Engineer: The target is methionine--tRNA ligase: MERINYEDFKKVNLKIATIRSAINIDKSKNLIKLQIDLGTEERQILAGIKQYYKPEDLVGKQIVVVTNLKPATLMGEKSDGMLLAADIDGEPILLNLDKPVPPGTEVK

The starting antibody Fv, numbered sequentially along each chain, is: VH: QVQLVQSGAEVKKPGASVKVSCKAFGYDFYLHTMHWVRQAPGQGLEWVGWIRGYDGITNYAQKFQGRVTMTRDTSISTAYMELSRLRSDDTAVYYCARQNLLTYGLDIWGQGTMVTVSS VL: DIQMTQSPSSVSASVGDRVTIACRASESIFQLLNWYQQRPGKAPQLLIYAASKLASGVPSRFSGSGSGTDFTLTINSLQPEDFATYYCQQSKNYIWTFGGGTKLEIK

Analyst: Every structure here, and every gain, loss or preservation of binding, is computed rather than measured.

Engineer: The first mutant pairs heavy-chain H:Leu31→Val with light-chain L:Phe30→Leu. The leucine touches target Pro102, and the phenylalanine target Ser21 and Gln35. What happens?

Analyst: Predicted affinity is about the same, so the start remains the working design. Both smaller side chains keep those contacts.

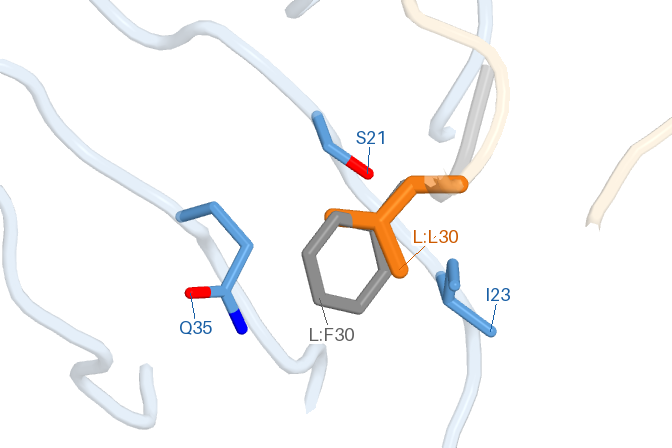
L:Phe30→Leu, old side chain gray and new orange, with target Ser21, Ile23 and Gln35 in blue. Dashes in these pictures mark polar contacts in a single prediction; the discussion ignores those that don't recur across predictions.

Engineer: What about H:Leu31→Val, H:Tyr54→Lys and H:Thr103→Arg? The first two positions rest on target Pro102; the threonine grazes target Arg20.

Analyst: Predicted affinity is far lower, and no reliable pose emerges. The valine was tolerated before, so losing the aromatic ring or adding positive charge is the likelier cause.

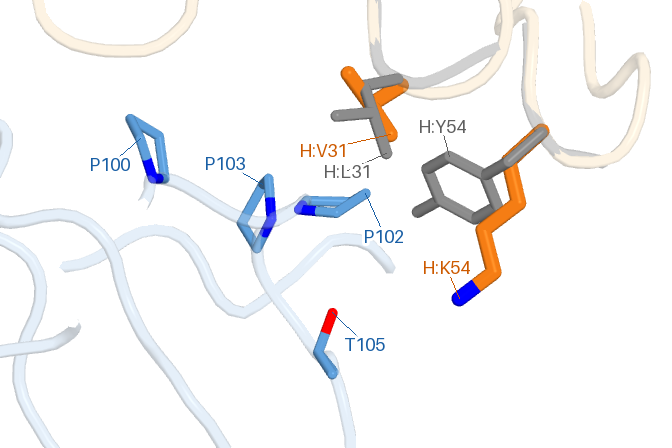
H:Tyr54→Lys and H:Leu31→Val overlaid on the earlier pose, near target Pro102 and Pro103.

Engineer: And H:Leu101→Tyr with H:Tyr104→Gln? The leucine meets target Pro100. The tyrosine lies against target Thr18, Arg20 and Asp37, hydrogen-bonding to the aspartate.

Analyst: This gives far lower predicted affinity and no trustworthy placement. Glutamine probably cannot replace the ring's broad packing, though the other replacement may contribute.

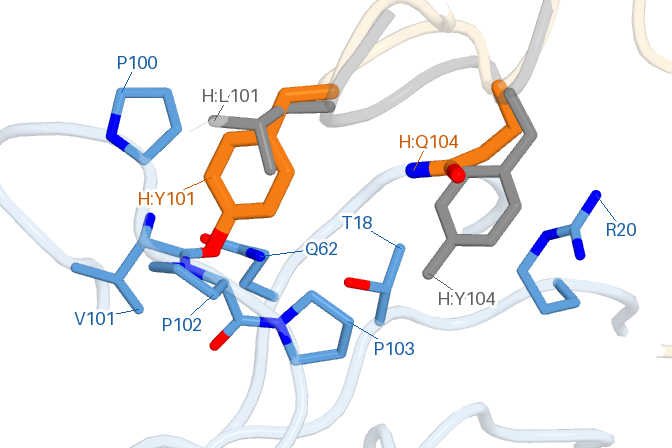
H:Leu101→Tyr and H:Tyr104→Gln overlaid on the earlier pose, near target Thr18, Arg20 and Pro100.

Engineer: What does H:Tyr54→Trp do alone, at the contact with target Pro102?

Analyst: Predicted affinity is higher, and this becomes the working design. Tryptophan spans target Pro102 and Pro103, its larger face plausibly suiting the proline rings. H:Leu101 also gains packing with target Val101, and L:Tyr94 with target Asp37.

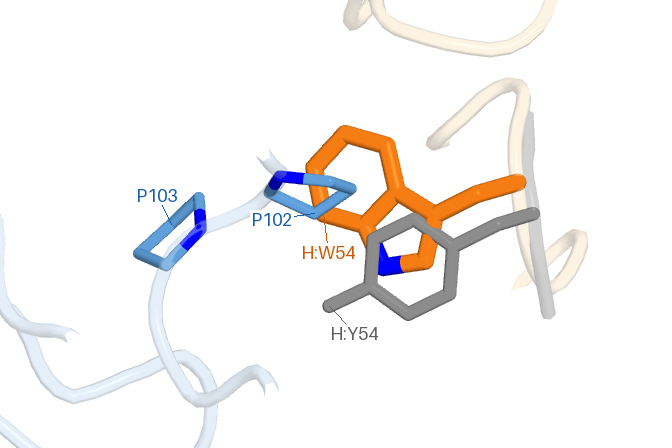
H:Tyr54→Trp beside target Pro102 and Pro103.

Engineer: Next come H:Leu102→Phe, L:Leu32→Val and L:Ser91→Lys. H:Leu102 touches target Gly60, Gln62 and Pro100. L:Leu32 leans on target Arg20, which the serine hydrogen-bonds.

Analyst: Predicted affinity ends up far lower. Phenylalanine meets target Val59 instead, valine hardly reaches target Arg20, and lysine puts positive charge beside that arginine. Repulsion and lost packing may both matter.

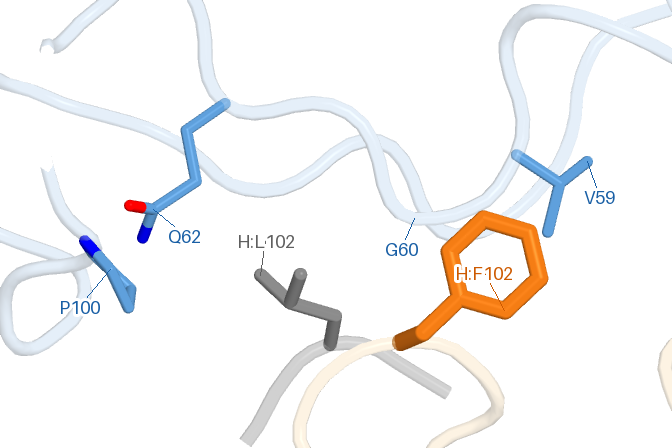
H:Leu102→Phe with target Val59, Gly60, Gln62 and Pro100.

Engineer: How about H:Leu102→Arg, H:Tyr104→Leu and L:Tyr94→Trp? The heavy-chain residues hold the contacts already described. L:Tyr94 covers target Asp37, Thr40, Glu41 and Glu42, hydrogen-bonding to Asp37 and the Gly39 and Glu41 backbones.

Analyst: Far lower predicted affinity, without a dependable pose. Three well-connected residues change together, so none can be singled out.

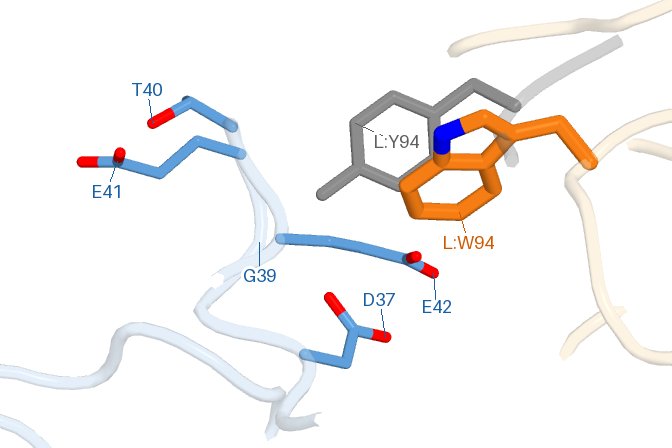
L:Tyr94→Trp with target Asp37 and Gly39 through Glu42.

Engineer: Take L:Leu32→Thr, L:Lys53→Arg and L:Tyr94→Phe. The leucine touches target Arg20, the lysine bonds to target Glu56's backbone, and the tyrosine holds that polar network.

Analyst: Predicted affinity hardly moves, and the working design stays. Threonine and arginine keep the old contacts, with arginine adding packing against target Glu56. Phenylalanine retains target Thr40 and Glu41 without hydrogen bonds, so the hydroxyl seems dispensable in this combination.

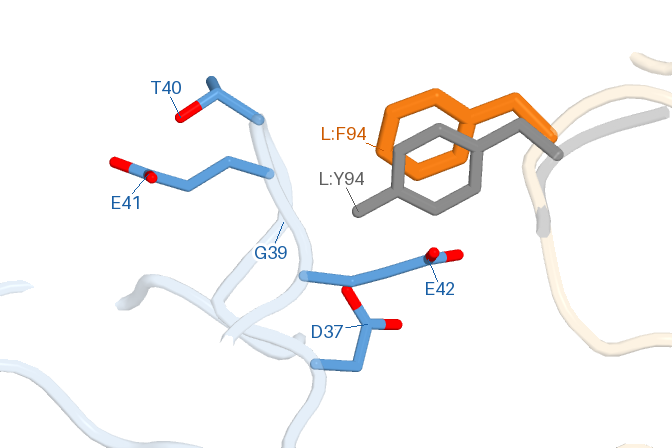
L:Tyr94→Phe near target Asp37, Thr40 and Glu41.

Engineer: Suppose L:Tyr94→Phe comes instead with H:Trp54→Phe, on the target's proline pair, and L:Ser91→Lys, at the bonds to target Arg20?

Analyst: Then predicted affinity is far lower. H:Phe54 misses target Pro103, and L:Phe94 again lacks hydrogen bonds. Lysine keeps the backbone bond to target Arg20 but brings like charges together. That repulsion and the smaller ring are plausible causes.

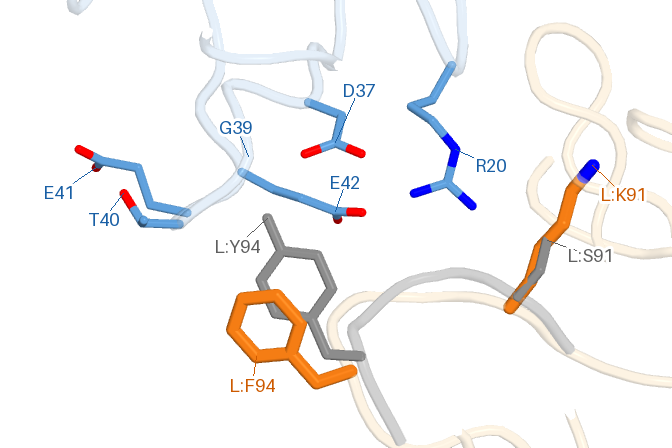
L:Tyr94→Phe and L:Ser91→Lys near target Arg20, Asp37 and Glu41.

Engineer: What of L:Ser91→Gln, L:Lys92→Glu and L:Tyr94→Asn? Between the hydrogen-bonding serine and tyrosine, the lysine only brushes target Arg20 and Glu42.

Analyst: Predicted affinity is lower. Glutamine still bonds to target Arg20, but glutamate sits near the like-charged target Glu42, which asparagine scarcely reaches. Losing the ring's packing probably adds to that repulsion.

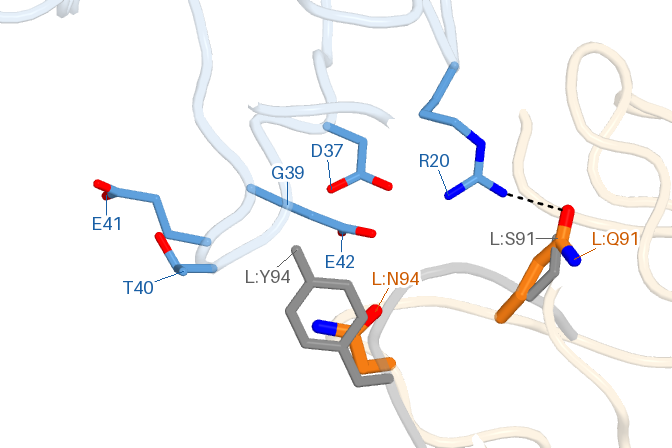
L:Tyr94→Asn and L:Ser91→Gln near target Arg20, Asp37 and Glu42.

Engineer: L:Phe30 now touches just target Gln35. How does L:Phe30→Trp fare?

Analyst: It has lower predicted affinity. Tryptophan adds target Ser21, but H:Leu102 loses target Gly60, and L:Tyr94 loses packing with target Asp37 and Glu41. The bulk may shift the binder away from contacts elsewhere.

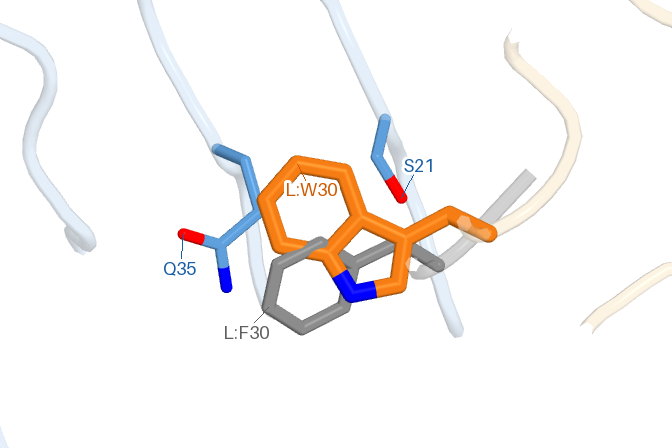
L:Phe30→Trp beside target Ser21 and Gln35.

Engineer: And L:Leu32→Asp, where leucine rests against target Arg20?

Analyst: Predicted affinity is essentially unchanged, so leucine stays. Aspartate keeps the packing and forms a salt bridge with target Arg20, but nearby target Glu42 may cancel the benefit.

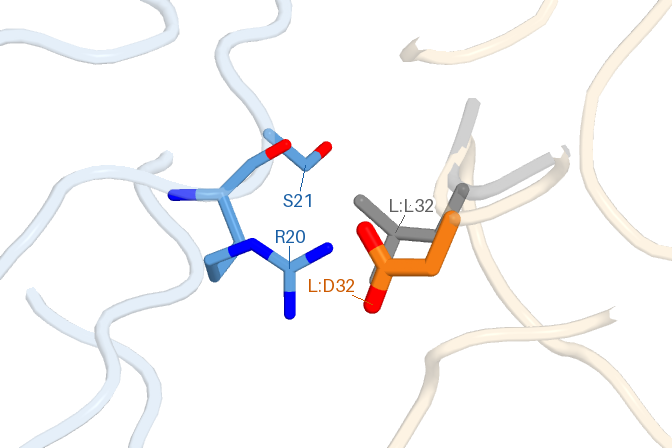
L:Leu32→Asp beside target Arg20 and Ser21.

Engineer: What about H:Leu102→Val, at the contacts with target Gly60, Gln62 and Pro100?

Analyst: Lower predicted affinity follows. Valine keeps only target Gly60, and H:Leu101 loses target Val101. The site appears to need leucine's reach.

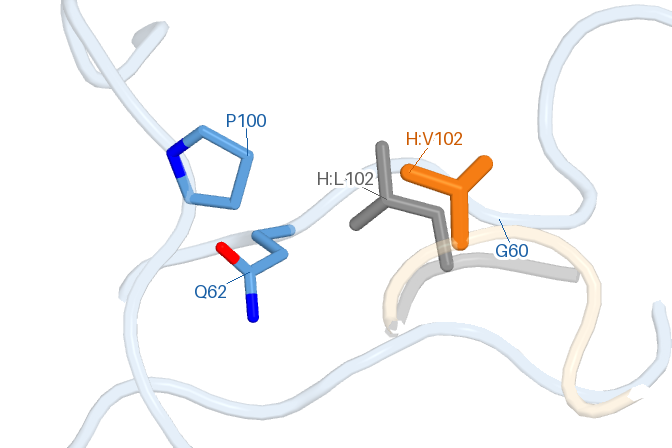
H:Leu102→Val with target Gly60, Gln62 and Pro100.

Engineer: Consider H:Leu101→Ile with L:Leu32→Val. The first leucine touches target Pro100 and Val101, the second target Arg20.

Analyst: Predicted affinity is higher, and both enter the working design. Those contacts persist, and L:Gln31 gains packing against target Ser21. Beta-branched side chains may fit more snugly, but the contacts do not reveal which replacement helps.

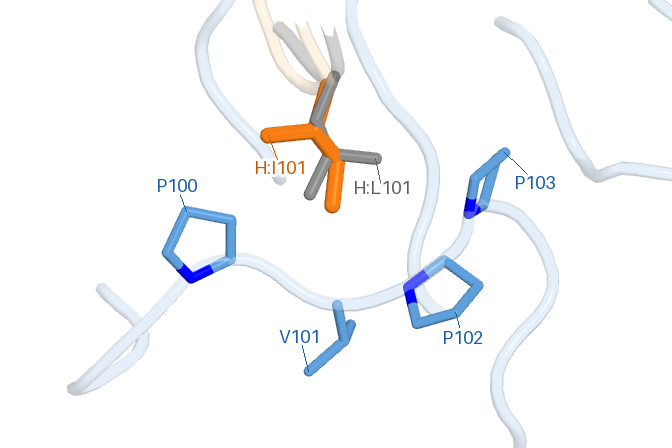
H:Leu101→Ile alongside target Pro100 through Pro103.

Engineer: Now H:Tyr104→Trp, L:Asn93→Lys and L:Tyr94→Ile. Both tyrosines bond to target Asp37, and the asparagine's backbone to target Glu42.

Analyst: The mutant's predicted affinity is far lower, and its pose is uncertain. Removing both tyrosines from around that aspartate could explain it, though neither is isolated.

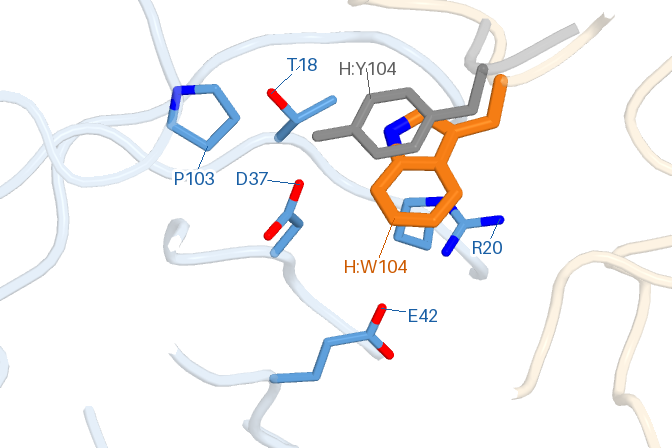
H:Tyr104→Trp near target Thr18, Arg20 and Asp37.

Engineer: How do H:Leu102→His, L:Lys53→Arg and L:Tyr94→Arg do? On the target, the old residues meet the Gln62 patch, Glu56, and the stretch around Thr40, respectively.

Analyst: Predicted affinity comes out lower. Histidine bonds to target Gly60's backbone but gives up Gln62 and Pro100. L:Arg53 preserves its contacts, L:Arg94 merely skims target Thr40 and Glu42, and L:Asn93 loses its bond. The lost packing likely outweighs the new bond.

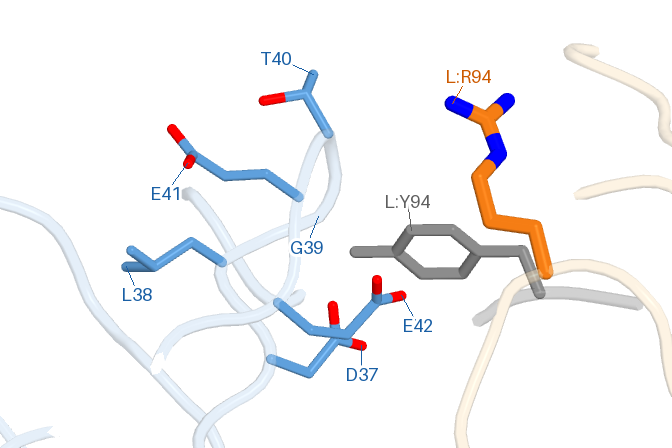
L:Tyr94→Arg with target Asp37 through Glu42.

Engineer: And H:Trp54→Met, L:Lys53→Arg and L:Tyr94→Phe? These positions touch the target's proline pair, Glu56 and the Thr40 stretch.

Analyst: Here predicted affinity is far lower. Methionine reaches only target Pro102, arginine keeps the backbone bond, and phenylalanine packs without hydrogen bonds. Both light-chain replacements were tolerated earlier in another combination, which points to the missing tryptophan.

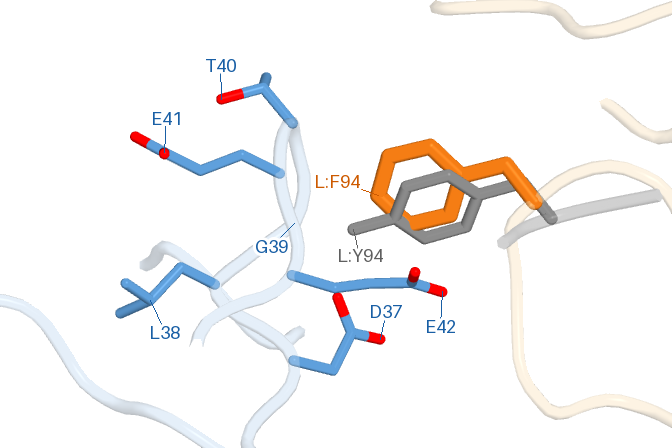
L:Tyr94→Phe with target Asp37 through Glu42.

Engineer: What about H:Tyr104→Ser, L:Phe30→Tyr and L:Val32→Ala? The tyrosine covers target Thr18, Arg20 and Asp37, the phenylalanine target Gln35, and the valine target Arg20.

Analyst: Predicted affinity is far lower, with no convincing pose. Every mutant replacing H:Tyr104 behaves this way, suggesting an anchor, although it never changes alone.

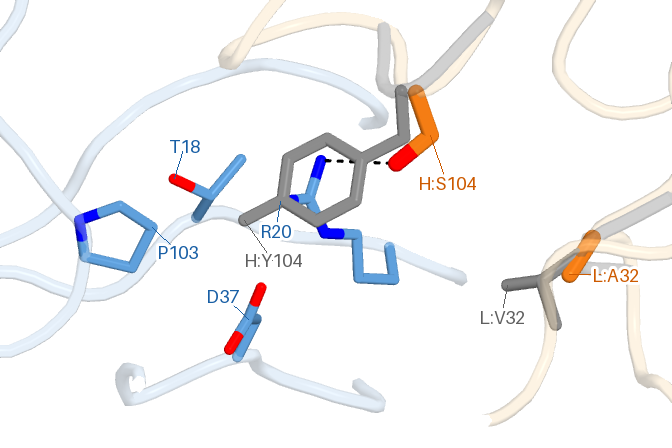
H:Tyr104→Ser and L:Val32→Ala near target Thr18, Arg20 and Asp37.

Engineer: Take H:Asp55→Asn, L:Val32→Leu and L:Lys53→Phe. The aspartate has no lasting contact, the valine touches target Arg20, and the lysine lies against target Glu56, bonding to its backbone.

Analyst: Together they give higher predicted affinity, and all are kept. Phenylalanine trades the bond for packing across target Glu56 and Val59, while leucine keeps target Arg20. H:Asn55 stays unengaged, but target Gly39 gains packing from H:Arg52 and a backbone bond from L:Tyr94. Added nonpolar contact may help, though the credit cannot be divided.

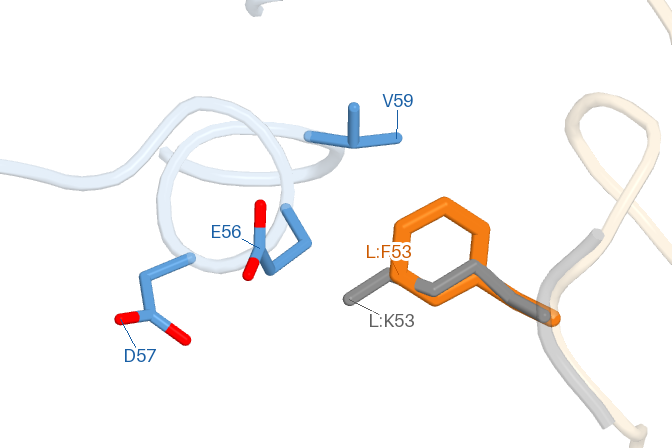
L:Lys53→Phe beside target Glu56, Asp57 and Val59.

Engineer: Which design is best overall?

Analyst: That one, with a confidently modelled interface and far higher predicted affinity than the start. It carries H:Tyr54→Trp, H:Asp55→Asn, H:Leu101→Ile and L:Lys53→Phe: VH: QVQLVQSGAEVKKPGASVKVSCKAFGYDFYLHTMHWVRQAPGQGLEWVGWIRGWNGITNYAQKFQGRVTMTRDTSISTAYMELSRLRSDDTAVYYCARQNILTYGLDIWGQGTMVTVSS VL: DIQMTQSPSSVSASVGDRVTIACRASESIFQLLNWYQQRPGKAPQLLIYAASFLASGVPSRFSGSGSGTDFTLTINSLQPEDFATYYCQQSKNYIWTFGGGTKLEIK

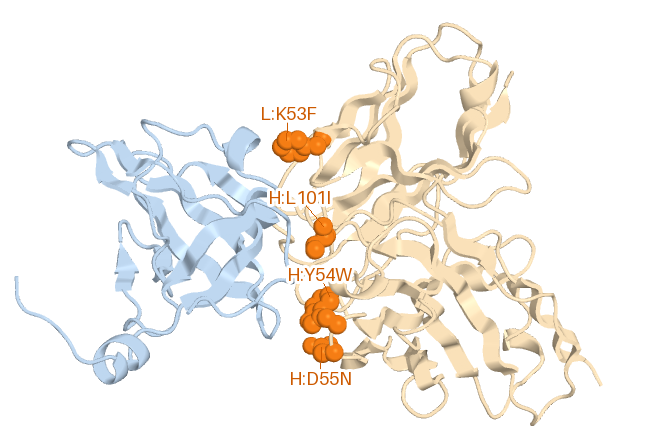
The final complex, target pale blue and binder pale orange, with side chains differing from the start as orange spheres.

Engineer: What does this target want from a binder?

Analyst: The predictions favor nonpolar cover for target Pro100 through Pro103: a broad ring at H:Trp54, a branched chain at H:Ile101, and the reach of H:Leu102. Around target Asp37 they favor H:Tyr104 and L:Tyr94, the latter apparently more for its ring than its hydroxyl. Target Arg20 suits the small, hydrogen-bonding L:Ser91, while L:Leu32 tolerates several substitutes. L:Phe53 fits against target Glu56 and Val59.

They disfavor enlarging L:Phe30 to tryptophan or shortening H:Leu102. From combined replacements, they also argue against shrinking H:Trp54, replacing H:Tyr104, or placing positive charge beside target Arg20.